The target is the RNA polymerase sigma factor 70 region 4 type 2 domain-containing protein from Paenibacillus larvae.

Target sequence: MEEQIRNDILHQAINQLKPKYRQIIIEFYFQEKPYKEIAQRLGLSQQALAQTLFRARKKLLHYFSKKWGRQTP

Starting nanobody, numbered sequentially along its chain: EVQLQASGGGLVQAGGSLRLSCAASGSLSGYNTMAWYRQSPGKERELVAKSYGGIIVYADSVKGRFTISNDAAKNTVDLQMNSLKPEDTAVYYCNAGNLSLRIIIGDGDDVWGQGTQVTVSS

Backbone model:
């Protein structure tokens, strides 16, 4: 029950991300692409990609946290 | 607790096929991914195929040649490998994980099976 709710809320939070952030989250976590591959596709240094991923994950967790608080008393 | 047992590796000629199986003992209810990874000598371990619910992802190097599937009757996750190349030579590992926890807390308690050697001769 709680695991399924967590999965559903995470998917909703991912879908609330801007397309650029959502794609980076999908490529890094779901598809497990190396930093080099993602950075090359985006024309970024690996350091710049790391910063972008950090911001994307931070935004994702912000949306997750808000949705979690609404659905889990 | 769950344990994973990989089987089906072996020696095969280029162009041939192999089917790997990953059998689970115990409950997988705490996991939402099943995956196959491989590691060649001198290289880092890489994802080969991952199943997350009904969503399946393949490494670019194996798309169109490998197929991951679940067999609920046998409680296994299988990897059908066709059109094998010498570059596919590696130790193959199966894995059960939780993608949600990995994203939320940065770590999950993944379960790894023992590796099974696949050797593709030219």
């Amino acid at each position: 029950m709680e695991e399924q709710i967590r999965n559903d809320i995470l998917h909703q939070a991912i879908n609330q991300l801007k397309p650029k952030y959502r794609q980076i989250i999908i490529e890094f976590y779901f598809q497990e692409k190396p930093y080099k591959e993602i950075a090359q596709r985006l024309g970024l240094s690996q350091q710049a990609l790391a910063q972008t991923l950090f911001r994307a994950r931070k935004k994702l967790l912000h949306y997750f946290s808000k949705k979690w608080g609404r659905q889990t008393p | 607790e769950v344990q994973l047992q990989a089987s089906g590796g072996g020696l095969v000629q280029a162009g041939g096929s192999l089917r790997l199986s990953c059998a689970a003992s115990g409950s997988l209810s705490g996991y939402n991914t099943m995956a196959w990874y491989r590691q060649s000598p001198g290289k880092e371990r890489e994802l080969v195929a991952k199943s997350y619910g009904g969503i399946i992802v393949y490494a670019d190097s194996v798309k169109g040649r490998f197929t991951i599937s679940n067999d609920a009757a046998k409680n296994t996750v299988d990897l059908q490998m066709n059109s094998l190349k010498p570059e596919d030579t590696a130790v193959y590992y199966c894995n059960a994980g939780n993608l949600s926890l990995r994203i939320i807390i940065g770590d999950g308690d993944d379960v790894w099976g023992q590796g099974t050697q696949v050797t593709v001769s030219s």

All structures and binding outcomes here are computed rather than measured.

## Mutant 1: I55L

The binder's I55, in CDR2, rests against the target's F30. True or false: I55L makes the nanobody a weaker binder?

Prediction: False; binding barely shifts, and the starting design remains the baseline. Leucine also meets target F30, so the two similarly sized hydrophobic side chains seem interchangeable in this setting.

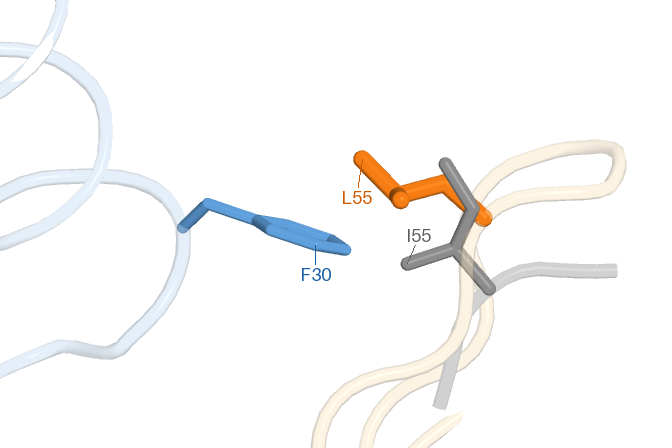
I55L beside target F30, with the old side chain gray, the new one orange and target residues blue. These views use one predicted model apiece and draw its polar contacts as dashes; the text follows the consensus of the predictions, so the two can differ.

## Mutant 2: N98L

In CDR3, N98 makes a hydrogen bond to target E3. Does N98L help, hurt or make no difference?

Prediction: It hurts badly and is dropped. The mutant has no reliable placement on the target. Leucine's side chain cannot form hydrogen bonds, which probably makes it a poor neighbor for the charged glutamate.

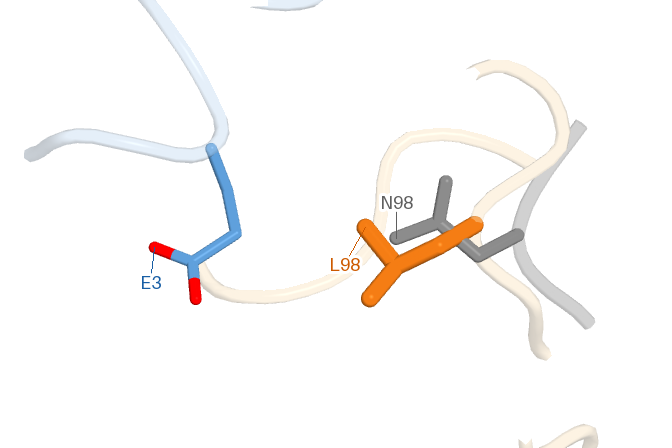
N98L beside target E3.

## Mutant 3: V57I, L99I, I103F, G106Q

V57 in CDR2 touches target F30 and Q31. In CDR3, L99 lies against target Y29 and F30, and G106 grazes target R57. Between them, I103 meets target L10 and Y29 while its backbone bonds to target R57. Would this mutant bind more weakly than the baseline, or more strongly?

Prediction: Far more weakly, so the baseline stands. No dependable binding geometry emerges. The bulkier F103 may crowd the site, but any of the changes could contribute.

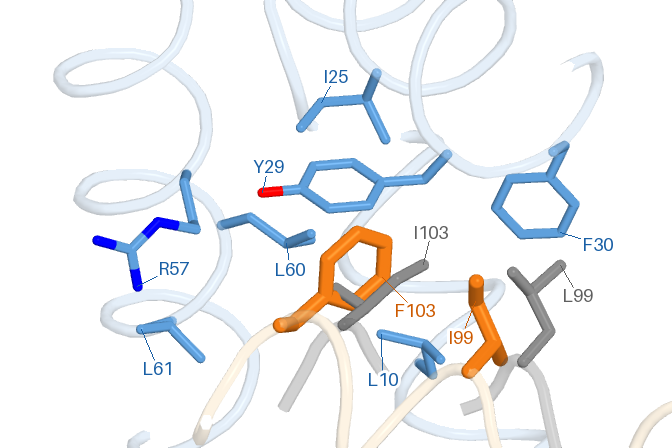
I103F and L99I among target L10, I25, Y29, F30, R57, L60 and L61.

## Mutant 4: I55V, L99I, L101F, I103Q

The binder's I55, L99 and I103 together cover target L10, Y29 and F30, while L101 in CDR3 leans on target R6. True or false: these four changes weaken binding?

Prediction: True, by a wide margin, and none is kept. The complex is too uncertain to read. Putting polar glutamine against a hydrophobic patch is one plausible cost, though it is not tested alone.

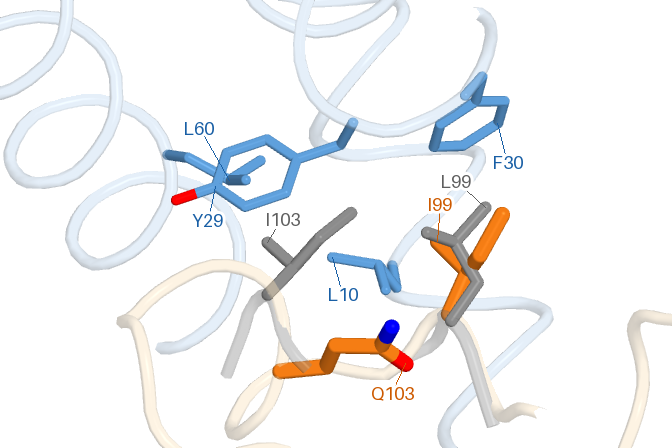
I103Q and L99I with target L10, Y29, F30 and L60.

## Mutant 5: Y52K, V57I, N98D, L101E

Y52 in CDR2 sits against target H11 and F30, hydrogen bonding to the histidine. V57 touches target F30 and Q31, N98 bonds to target E3, and L101 meets target R6. How does this set rate: helpful, harmful or neutral?

Prediction: Very harmful, and the baseline holds. The binder finds no convincing position. Losing the aromatic ring and placing an aspartate near acidic target E3 are both suspects.

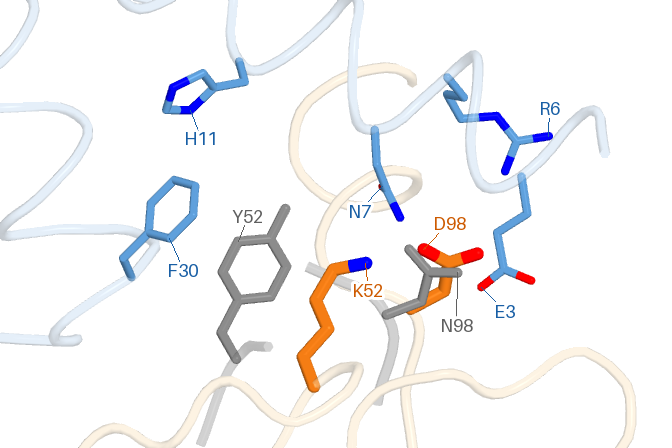
Y52K and N98D with target E3, R6, N7, H11 and F30.

## Mutant 6: V57A

The binder's V57 lies against target F30 and Q31, and alanine trims it to a methyl group. Would V57A bind more weakly or more strongly?

Prediction: More strongly, most likely, and V57A joins the baseline. Alanine keeps target F30 and lets go of Q31, while binder Y52 stops pressing on target H11. Lost contacts do not explain a gain, though a smaller side chain might let CDR2 settle more comfortably.

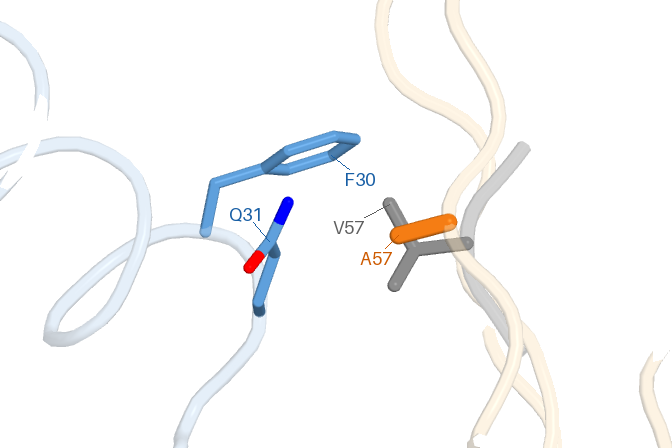
V57A beside target F30 and Q31.

## Mutant 7: N32M, Y52F, I56M, R102L

N32 in CDR1 hydrogen bonds to target N7. In CDR2, Y52 rests on target F30 and I56 skims it, while R102 in CDR3 forms a salt bridge with target E32. True or false: changing all four weakens binding?

Prediction: True, it becomes much weaker, and the set is discarded. There is no trustworthy complex to inspect. Methionine and leucine cannot reproduce the hydrogen bond and salt bridge, which may account for part of the loss.

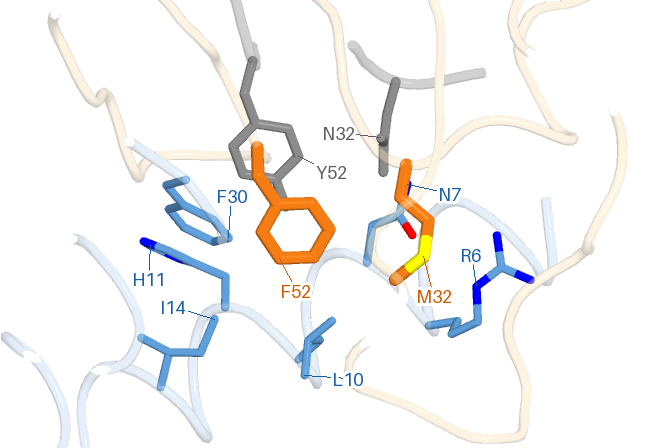
Y52F and N32M with target R6, N7, L10, H11, I14 and F30.

## Mutant 8: I55L alongside A57

The binder's I55 still touches target F30, but now has alanine nearby at position 57. Is I55L helpful, harmful or neutral here?

Prediction: Helpful, and the baseline now carries I55L and V57A. Leucine stays on target F30, and binder Y52 regains its hydrogen bond and close contact with target H11. Since this change is neutral in mutant 1, its value appears to depend on the smaller neighbor.

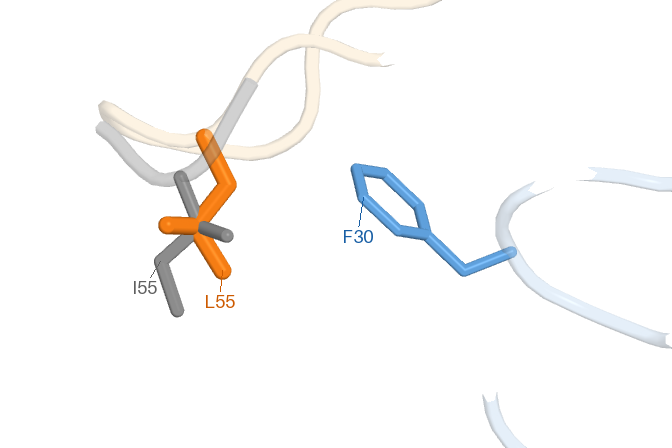
I55L next to target F30.

## Mutant 9: I103M

The binder's I103 nestles against target L10 and Y29, with a backbone hydrogen bond to target R57. Would I103M bind more weakly than the baseline, or more strongly?

Prediction: Much more weakly, so isoleucine stays. Methionine keeps those contacts and also reaches target I14, I25 and L60, so the contacts alone leave the drop unexplained. A compact, branched side chain may hold the loop better than a long, flexible one.

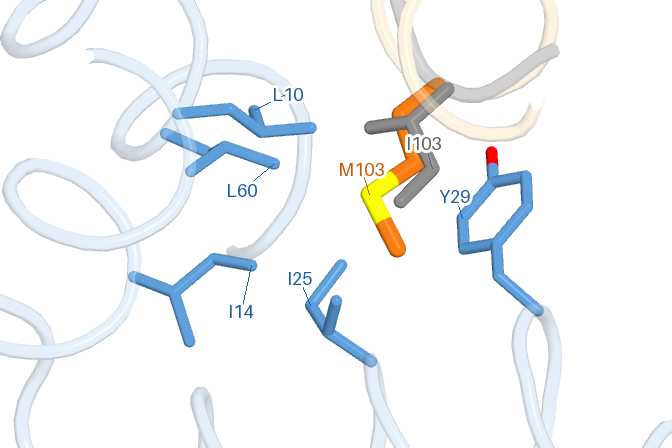
I103M among target L10, I14, I25, Y29 and L60.

## Mutant 10: I105W

I105 in CDR3 only brushes target R57. True or false: I105W weakens binding?

Prediction: True, and the change is left behind. Tryptophan makes the same glancing contact, so its large ring apparently adds bulk without finding a surface to cover.

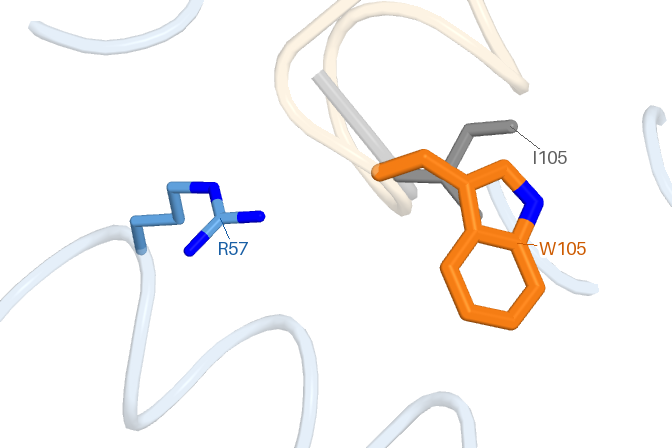
I105W near target R57.

## Mutant 11: N32T, L99V, L101R, I103T

The binder's N32 bonds to target N7, L99 covers target Y29 and F30, and L101 now just grazes target R6. Its I103 holds target L10 and Y29, plus R57 through the backbone. Do these changes help, hurt or do neither?

Prediction: They hurt greatly, and the baseline is unchanged. The binding geometry becomes uncertain. Arginine near positive target R6 and reduced hydrophobic bulk at 103 are possible causes that this mutant cannot separate.

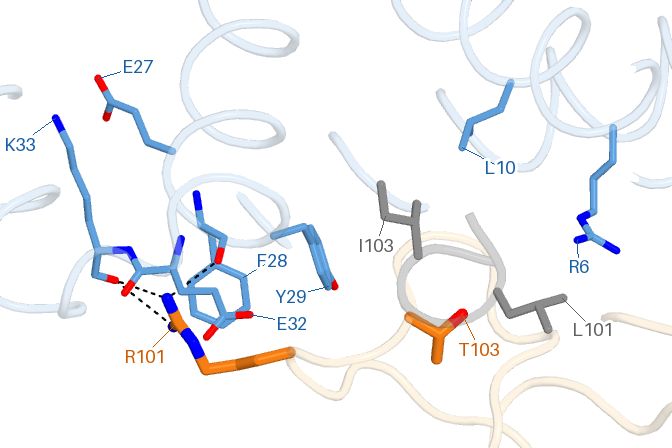
I103T and L101R with target R6, L10, E27, F28, Y29, E32 and K33.

## Mutant 12: K50L, L55I, N98M, L101F

K50 in CDR2 lies along target F30 and E32, forms a salt bridge with the latter, and bonds to the target backbone at Y29 and F30. L55 touches target F30, N98 bonds to target E3, and L101 skims target R6. Would this mutant be the weaker binder or the stronger?

Prediction: Far weaker, and it is set aside. No reliable arrangement appears. Leucine offers neither lysine's charge nor its hydrogen bonds, a likely cost, although the mutant also undoes I55L and removes the amide at 98.

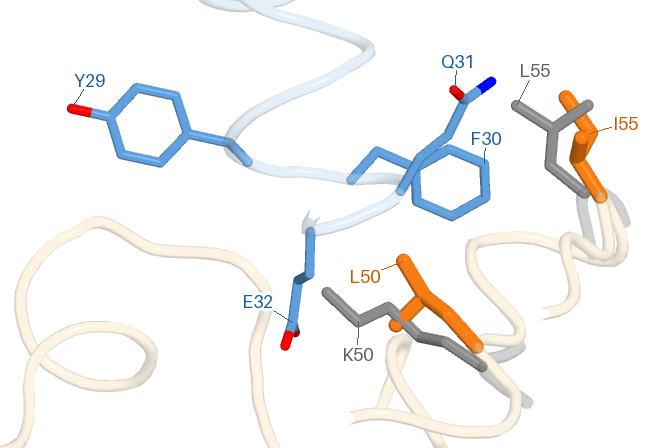
K50L and L55I, laid onto the baseline's pose, with target Y29, F30, Q31 and E32.

## Mutant 13: Y52F

The binder's Y52 contacts target H11 and F30 and hydrogen bonds to that histidine. True or false: Y52F, which removes only the hydroxyl, weakens binding?

Prediction: True, and greatly, so tyrosine stays. F52 touches target N7 and F30 but loses H11, while framework L47 picks up target Q31. The likely problem is that the ring leaves the histidine with nothing making up for it.

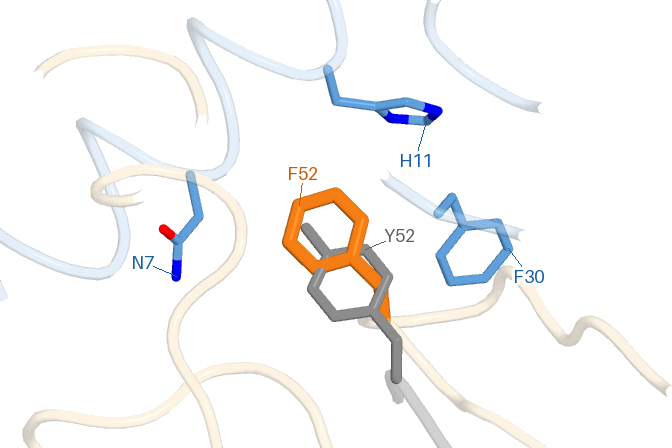
Y52F with target N7, H11 and F30.

## Mutant 14: G54T

G54 in CDR2 has no consistent contact with the target. How does G54T rate: helpful, harmful or neutral?

Prediction: Harmful, and the baseline stands. Threonine finds no steady partner either. Binder Y52 gains a hydrogen bond to target N7, while K50 loses its snug fit against target E32. Replacing flexible glycine may shift the loop in a way that does not suit this sequence.

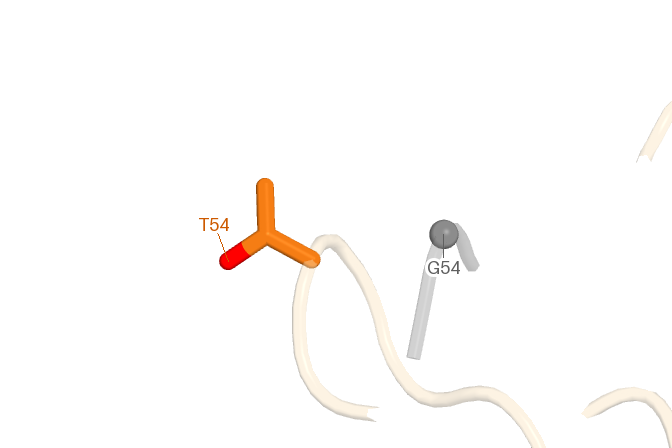
G54T, with no target residue close enough to draw.

## Mutant 15: Y52F, G54T, S100H, D107R

The binder's Y52 engages target H11 and F30, and S100 in CDR3 hydrogen bonds to target N7. Neither G54 nor CDR3's D107 has a steady target contact. Would this combination bind more weakly or more strongly?

Prediction: More strongly, most likely, and all four changes enter the baseline. F52 now lies against target N7, L10, H11 and F30, with a backbone hydrogen bond to H11, which T54 also brushes. H100 rests on target R6, L10 and F64, while R107 finds no lasting partner.

Elsewhere, the backbone of binder G30 bonds to target E3, L47 meets target Q31, and L55 reaches target I26. Framework Y37 and L47 no longer press on target E32, and K50 loses its bond to target Y29.

Broader coverage of the hydrophobic surface plausibly explains the gain. Y52F and G54T each lower predicted binding alone, so the credit goes to the combination.

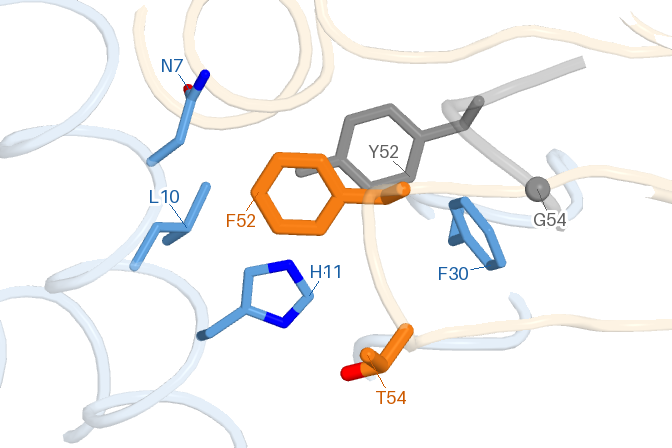
Y52F and G54T with target N7, L10, H11 and F30.

## Mutant 16: L99V

The binder's L99 now spans target L10, Y29 and F30. True or false: shortening it to valine weakens binding?

Prediction: False; binding is about the same, and the baseline keeps leucine. Valine retains only target F30. Binder Y37 and L47 return to target E32, and K50 switches its bond from the backbone of target F30 to Y29. L55 loses target I26, and A57 loses target Q31. These trades may roughly cancel.

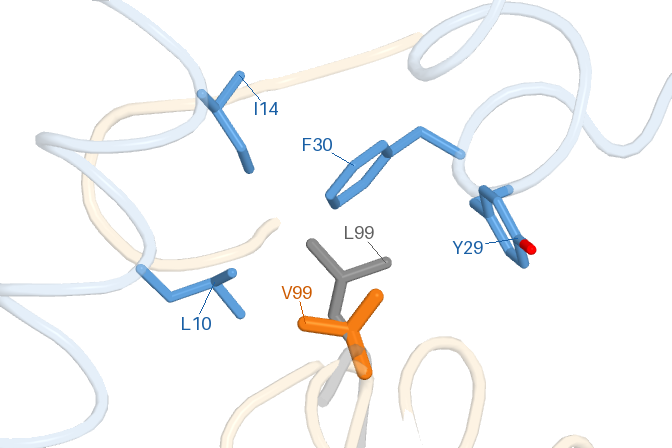
L99V with target L10, I14, Y29 and F30.

## Mutant 17: F52V

The binder's F52 touches target N7, L10, H11 and F30, and its backbone bonds to the histidine. Does F52V help, hurt or leave binding alone?

Prediction: It hurts severely, so phenylalanine stays. The mutant has no well-defined position on the target. Valine is probably too small to bridge the surface that the ring covers.

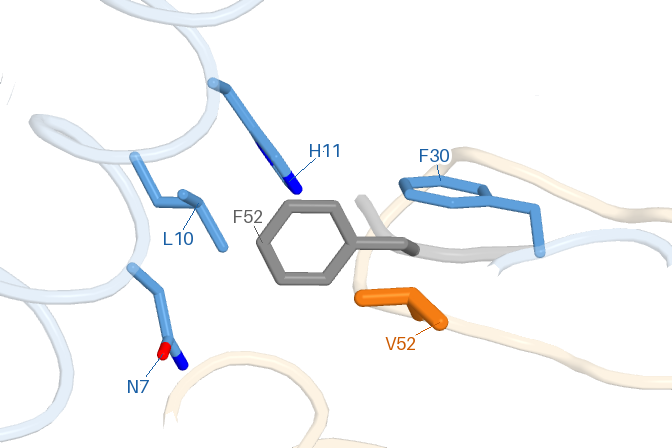
F52V with target N7, L10, H11 and F30.

## Mutant 18: L55F

The binder's L55 sits against target I26 and F30. Would L55F bind more weakly than the baseline, or more strongly?

Prediction: Far more weakly, and leucine is retained. The ring keeps target F30 but trades I26 for H11 and I14. Binder T54 gains a hydrogen bond to target H11 as F52 loses its own, while H100 slips off target L10 and R102 no longer lies against target E32. The larger side chain seems to disturb its neighbors' fit.

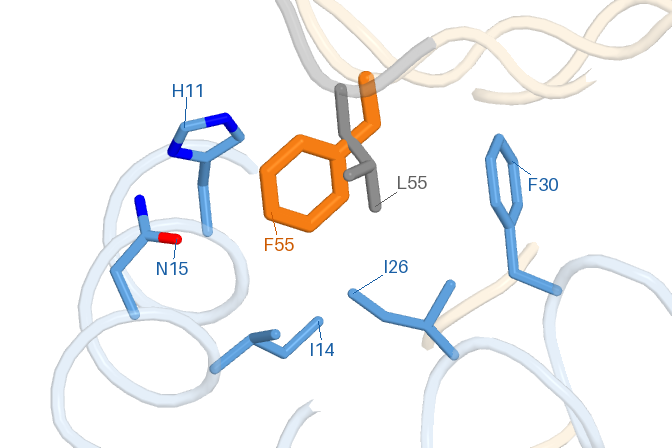
L55F among target H11, I14, N15, I26 and F30.

## What this target wants

The best design is mutant 15, which carries Y52F, G54T, I55L, V57A, S100H and D107R. Its interface is confidently modelled, and its predicted binding is far better than the starting design's.

Final sequence: EVQLQASGGGLVQAGGSLRLSCAASGSLSGYNTMAWYRQSPGKERELVAKSFGTLIAYADSVKGRFTISNDAAKNTVDLQMNSLKPEDTAVYYCNAGNLHLRIIIGRGDDVWGQGTQVTVSS

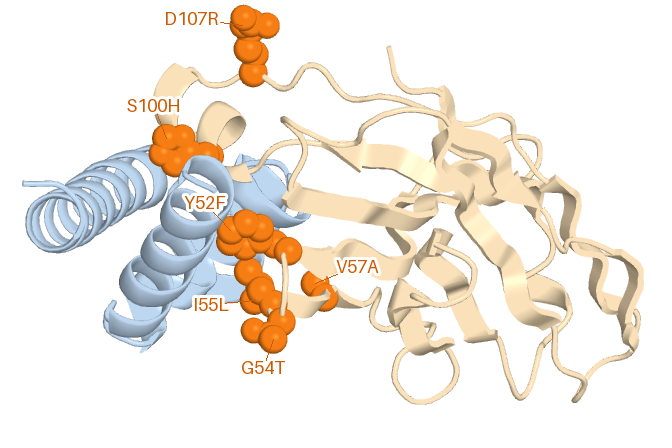
The final complex, with the target pale blue, the binder pale orange and side chains that differ from the start as orange spheres.

The predictions favor a binder that covers the helical surface around target L10, Y29 and F30 with carefully sized side chains. In CDR2, that means an aromatic residue at 52 that stays engaged with target H11, leucine at 55 and a small alanine at 57. In CDR3, it means isoleucine at 103 and leucine or valine at 99. F52, T54, H100 and R107 are supported only as a group.

The favored design also keeps polar partners around that patch. Binder K50 and R102 form salt bridges with target E32, N32 bonds to target N7, and the backbones of I103 and I104 bond to target R57. None of these binder side chains except I103 is tested alone.

The predictions argue against leucine in place of N98, valine at 52, and phenylalanine at 55, methionine at 103 or tryptophan at 105. Extra contacts do not guarantee stronger predicted binding, and a change is worth reassessing whenever its neighbors change.